The target is a chagasin domain-containing protein of the proteinase inhibitor I42 family, from Phormidesmis priestleyi: MFPVLLISAFNLATPQTYLLPRSSRPVWSFSRPFNHLSNMSQHTLSLADSGKTIALKRGDTITIQLAENPTTGYRWSEPSLENDSVSLQRSQFVGPQSNAPGAGGQRLLTLKAEKLGKTTLSLKHWRDWEGDRSVIERFTLTLQVAD

The starting design is a 68-residue helical minibinder: DEYYKNDDQKTGEKILEKYKNYKEFTGFYKDFLKFKEKLKNGDPEDEKKFKKFLKNLYESYEIIKKLQ

The site includes the target's P70 and T71 in one helical turn, G73 and R75 in the following loop, F93 on a strand, and a stretch around W129. The binder meets it mainly with its second and third helices. Residues numbered 70 or higher belong to the target, and lower ones to the binder unless stated otherwise.

All structures and binding changes here are computed, and none is measured in the lab. Each mutant is made from, and compared with, the best design so far, called the template.

What does D31M + K52I + N56W do? D31 forms a salt bridge with R127, K52 rests on D128 and W129, and N56 hydrogen-bonds to G73 and R75. Predicted affinity falls sharply. The binder shifts, and although W56 touches many residues, the salt bridge and N56's side-chain hydrogen bonds are gone. The added nonpolar contact probably fails to repay them.

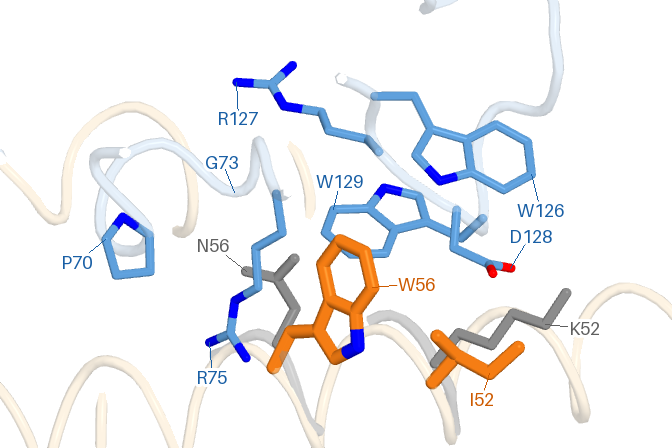
N56W and K52I near the target's G73, R75, D128 and W129, with old side chains gray, new ones orange and target residues blue. Only one of the repeated predictions is pictured each time, with dashes for its possible hydrogen bonds; some don't hold up in repeat predictions, and the text doesn't count them.

How about K52R + E59K? On the third helix, K52 lies against D128 and W129, while E59 pairs with R75. The result is a large predicted loss, with no reliable placement of the binder. Facing an arginine with a lysine could turn attraction into repulsion, though K52R may also contribute.

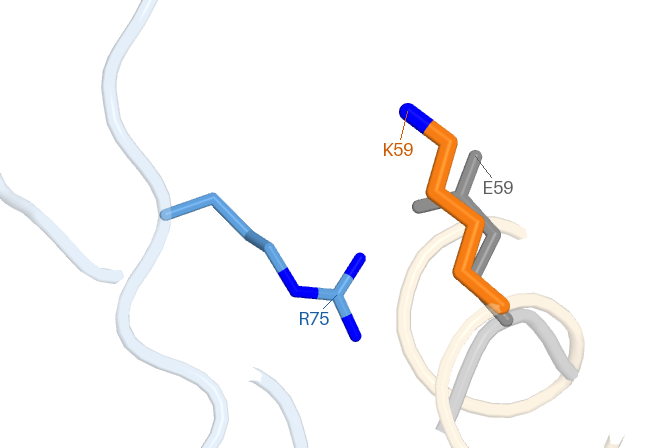
E59K beside the target's R75.

What happens with F28Y + K36L? On the second helix, F28 touches T71, T72, G73 and W129, and K36 has no lasting target contact. The mutant is predicted to bind more tightly and becomes the template. Y28 stays against T71 and hydrogen-bonds to the backbone of G73, while L36 makes no contact. Tyrosine's hydroxyl plausibly suits this exposed backbone, but the two mutations are not tested separately.

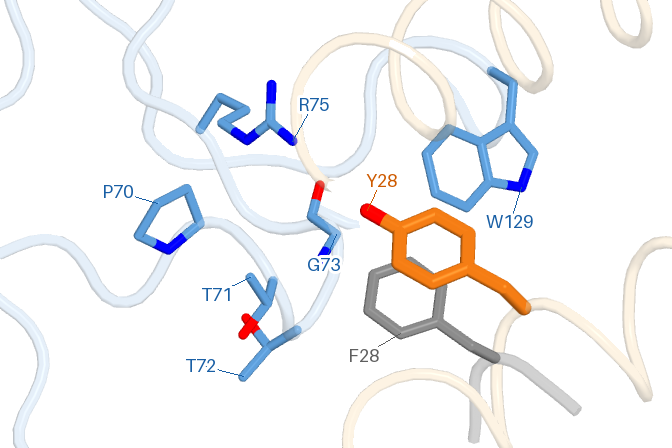
F28Y beside the target's T71, G73 and W129.

Where does K52L + E59R + S60N lead? K52 contacts D128 and W129, E59 pairs with R75, and S60 hydrogen-bonds to R75 and the P70 backbone. Computed binding drops steeply, and no clear docking emerges. A positive charge again replaces R75's partner, and asparagine may be too large for serine's spot.

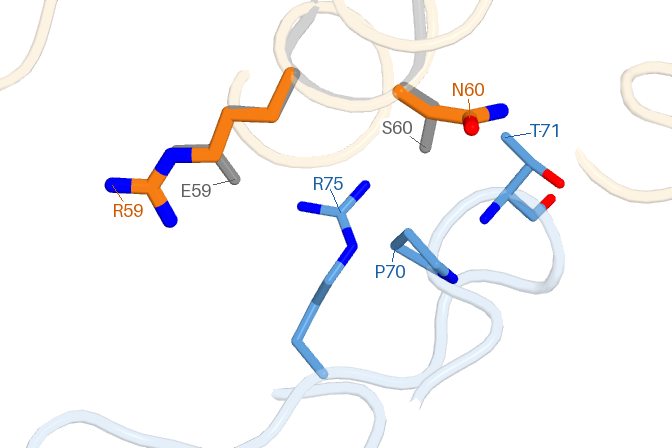
S60N and E59R near the target's P70, T71 and R75.

What comes of D7Y + L54W + K55I? None of the three original residues touches the target consistently. The mutant underperforms badly in silico. W54 settles on the target's A9, F10 and N11, and Y7 grazes the target's P3. The binder shifts, losing the contacts of F35 with W129 and K52 with D128. The new hydrophobic surface may draw it out of position.

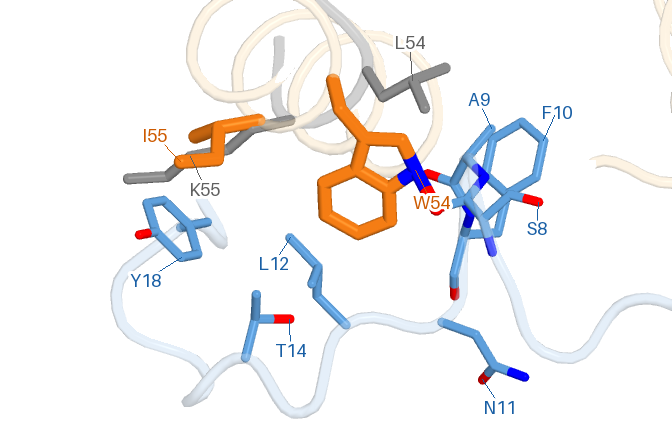
L54W and K55I with the target's A9, F10 and N11.

How does D31I + F53N fare? In this template D31 sits near the like-charged E130, and F53 lies against W129. Predicted affinity falls a long way, leaving the binder's position uncertain. Asparagine is a small, polar substitute for a ring that covers tryptophan, which could explain it, although D31I is not cleared.

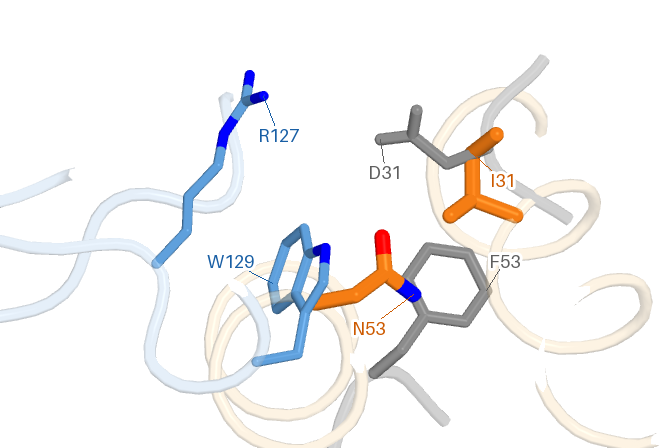
D31I and F53N near the target's R127 and W129.

What does the model make of N56S + S60N? These neighbors on the third helix hydrogen-bond to the target backbone, N56 at G73 and S60 at P70, and both bond to R75. The mutant is predicted to bind far more weakly, with no dependable pose. Shortening one side chain while lengthening the other may upset hydrogen bonds that need precise distances.

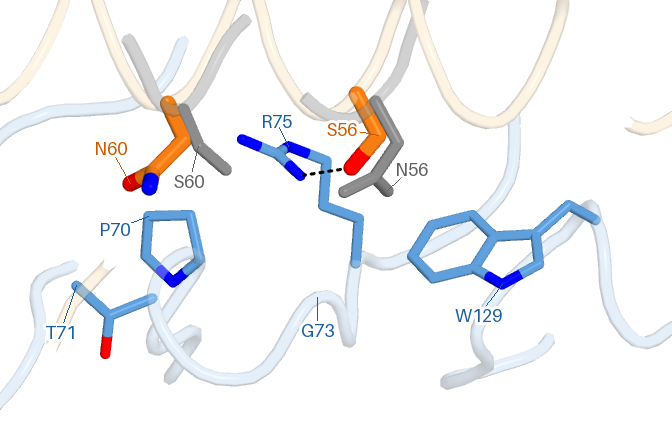
N56S and S60N beside the target's P70, G73 and R75.

And K52L + K55V + N56Q? K52 touches D128 and W129, K55 has no steady partner, and N56 sits between G73, R75 and W129. Computed binding goes down heavily, and the complex is poorly defined. Glutamine keeps the amide but may overreach, and losing a lysine beside the acidic D128 could add to the cost.

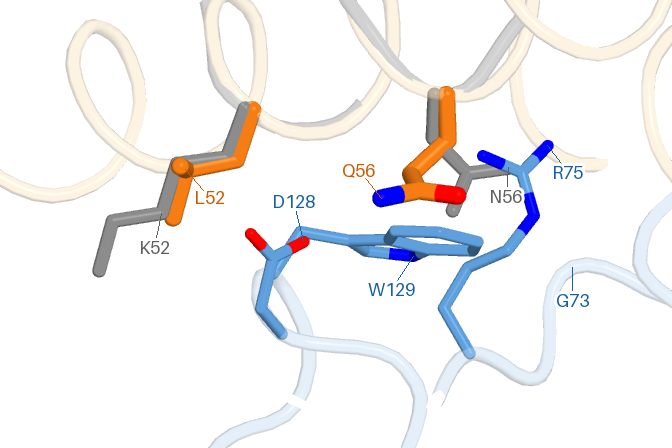
N56Q and K52L near the target's G73, R75, D128 and W129.

What is the effect of N56S + Y58R? N56 bonds to the G73 backbone and to R75, whereas Y58 makes no regular target contact. This is a predicted loss. S56 still bonds to R75 and touches W129, but no longer reaches G73. That missing bond may matter, or R58, which contacts nothing on the target, may act indirectly.

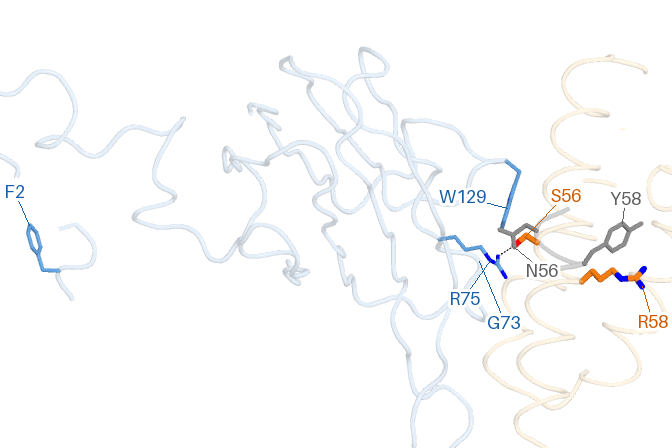
N56S and Y58R with the target's G73, R75 and W129.

How does Y28W + K52Y + F53I compare? Y28 touches T71 and bonds to G73, while K52 and F53 both lie on W129. Predicted affinity plunges, and the model cannot place the binder with confidence. Two bulkier side chains and one lost ring probably spoil the fit around W129, but the blame cannot be divided.

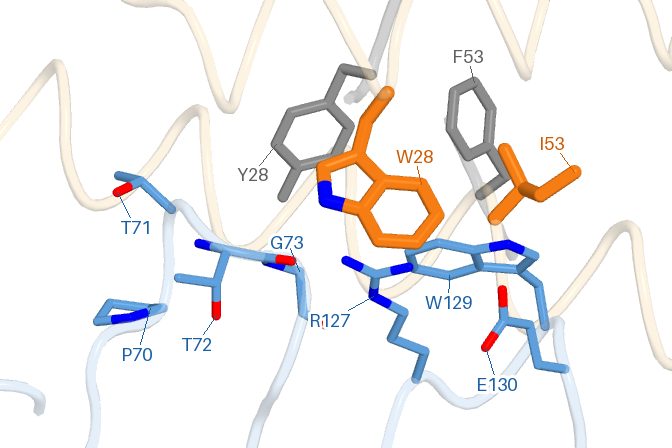
Y28W and F53I near the target's T71, G73 and W129.

What follows from Y22F + Y29K + D31P? Neither tyrosine has a steady target contact here, and D31 is close to the negative E130. The mutant outperforms the template in silico and replaces it. F22 and K29 make no contact, but P31 rests on W129 and the binder shifts. The backbones of E24 and G27 now hydrogen-bond to T71, and G27 also bonds to R127, while N56 lets go of G73. Proline removes a like charge and may reshape the start of the second helix, though the gain belongs to all three mutations together.

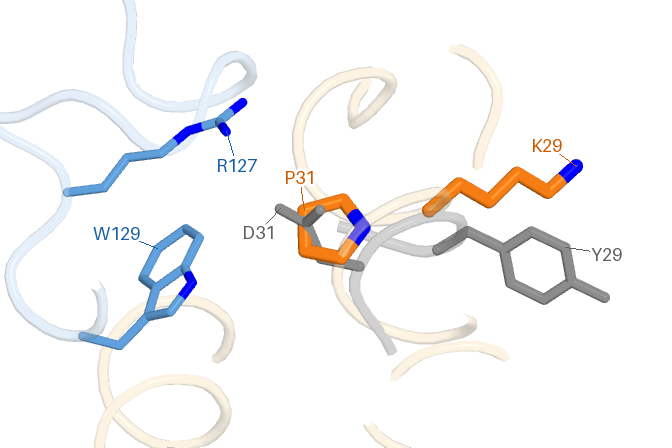
D31P and Y29K with the target's R127 and W129.

What about K23Y + F25V + F35D? K23 has no stable contact, F25 touches T71, and F35 lies on W129. The predicted loss is large, and no convincing pose remains. Aspartate puts a charge where a ring covered tryptophan, near the acidic D128 and E130, and valine may leave a gap at T71.

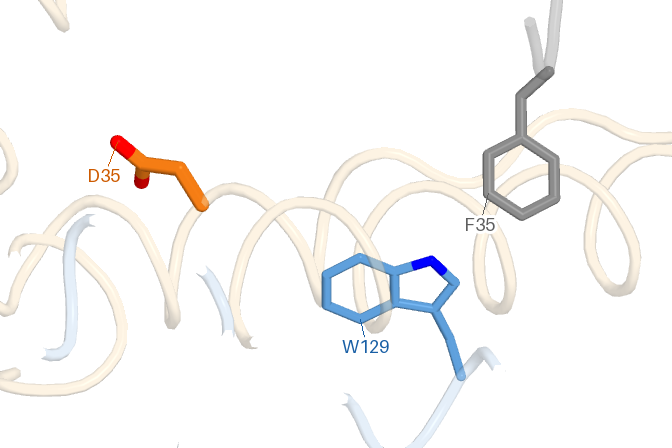
F35D beside the target's W129.

How does the design respond to Y28H + N56Y? Y28 now bonds to the P70 backbone and touches T71, G73 and W129, while N56 bonds to D128 and touches W129. Binding is predicted to be much weaker, with the docking unresolved. Histidine may not reach as far as tyrosine, and position 56 again seems ill suited to a large ring.

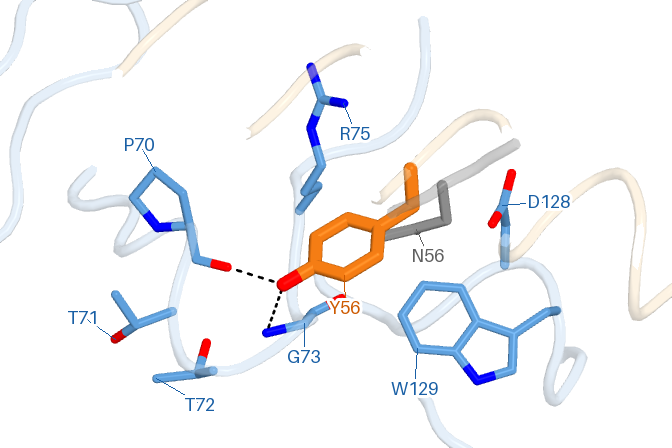
N56Y among the target's G73, R75, D128 and W129.

What does N56S + E59I bring? N56 has its hydrogen bond to D128, and E59 its salt bridge with R75. Computed binding is about unchanged, so the template stays. S56 still touches W129 and I59 leans on R75, but both polar links disappear, as does Y28's bond to P70. Neither link appears essential in this template, perhaps because nonpolar contact compensates.

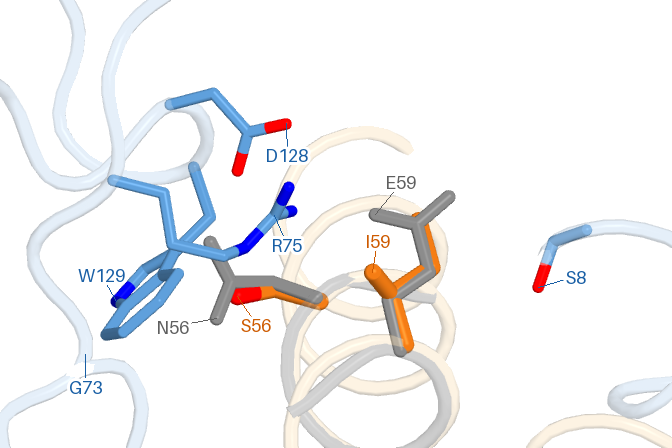
N56S and E59I near the target's R75, D128 and W129.

Where does E24D + L67F land? E24 bonds to T71 through its backbone, and L67, at the end of the third helix, touches F93. Predicted affinity holds roughly level, and the mutations are not kept. D24 preserves the backbone bond, F67 spreads over F93, V94 and G95, and I64 gains P70. The contacts do not explain why this broader coverage brings no gain.

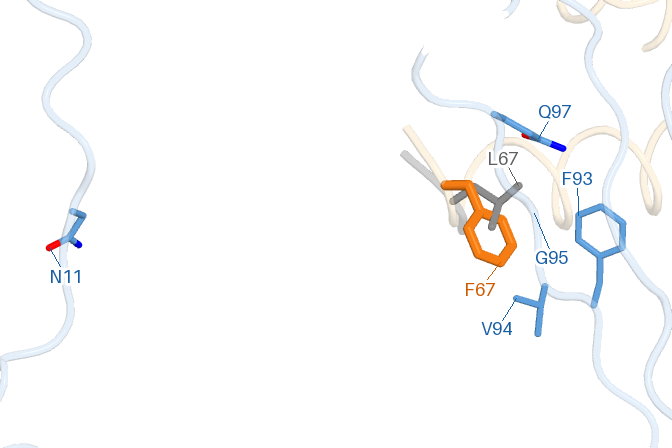
L67F beside the target's F93, V94 and G95.

What happens with K23L + E24S? At the end of the first helix, K23 has no steady partner and E24 has its backbone bond to T71. This is a predicted gain, and the mutant becomes the template. Neither new residue holds a target contact, but T26 now touches T71, and N56 regains its bonds to the G73 backbone and R75. The benefit is probably indirect, through how the binder seats itself.

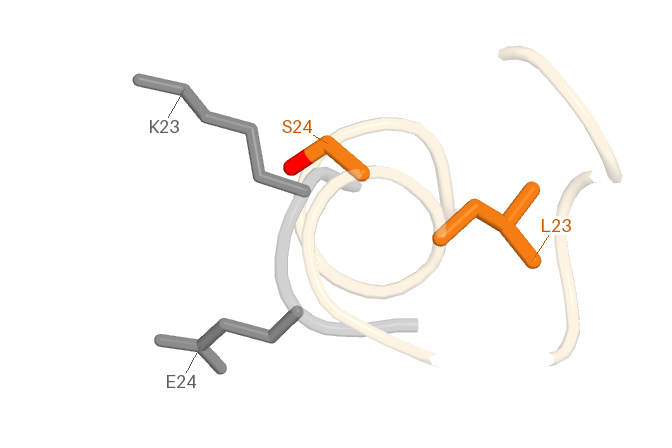
E24S and K23L, with no target residue close enough to be drawn.

How does Y28F + F35Y turn out? Y28 bonds to the P70 backbone and touches T71, G73 and W129, and F35 lies on W129. Predicted affinity falls. Both new rings keep the packing, but F28 cannot make the hydrogen bond. That fits a useful role for the hydroxyl at 28, although the added one at 35 could also be costly.

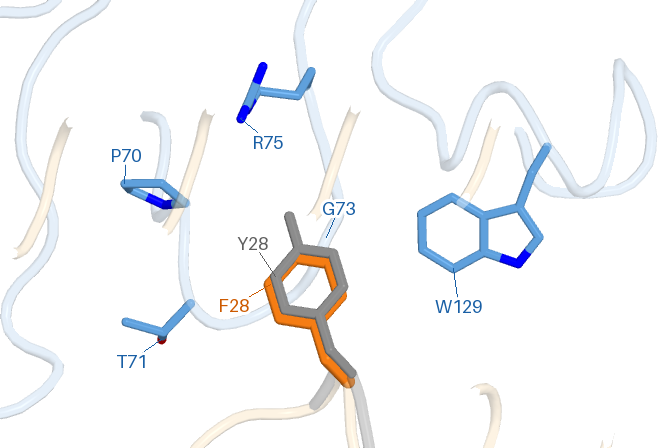
Y28F beside the target's P70, T71, G73 and W129.

What does F53L + E59F do? F53 lies against W129, and E59 pairs with R75. Computed binding goes down sharply, without a trustworthy pose. Since isoleucine was tolerated at 59 in an earlier template, losing the salt bridge is unlikely to be the whole story. The missing ring at 53 or the added bulk at 59 may matter more.

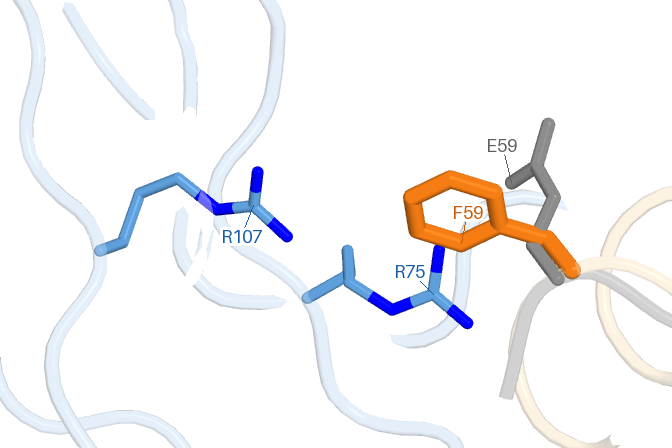
E59F near the target's R75 and R107.

The best design carries Y22F + K23L + E24S + F28Y + Y29K + D31P + K36L. It has a confidently modelled interface and is predicted to bind far more tightly than the start: DEYYKNDDQKTGEKILEKYKNFLSFTGYKKPFLKFLEKLKNGDPEDEKKFKKFLKNLYESYEIIKKLQ

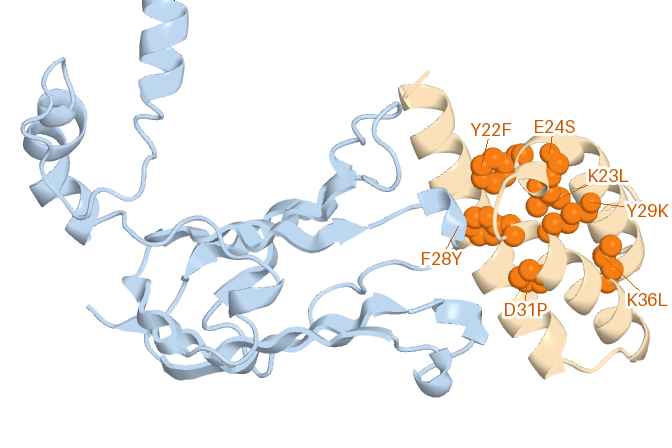
The final complex, with the target pale blue, the binder pale orange and the side chains that differ from the start as orange spheres.

The predictions favor a binder that surrounds the target's W129, using aromatic rings at 28, 35 and 53, proline at 31, and the long side chain of K52. They also favor hydrogen bonds to the exposed backbone from P70 to G73, supplied by the G27 backbone, tyrosine at 28, and compact polar residues at 56 and 60. Asparagine is the best-supported choice at 56, though serine can be tolerated, and S60 is worth keeping. E59 complements R75, with isoleucine a workable alternative in one mutant. Hydrophobic I63, I64 and L67 cover the edge formed by P70, T71, F93, G95 and P96.

Because every mutant combines changes, the cautions are inferences too. The predictions disfavor positive charge opposite R75, larger side chains at 56 or 60, loss of the rings at 35 or 53, and new bulky hydrophobic residues outside the binding face.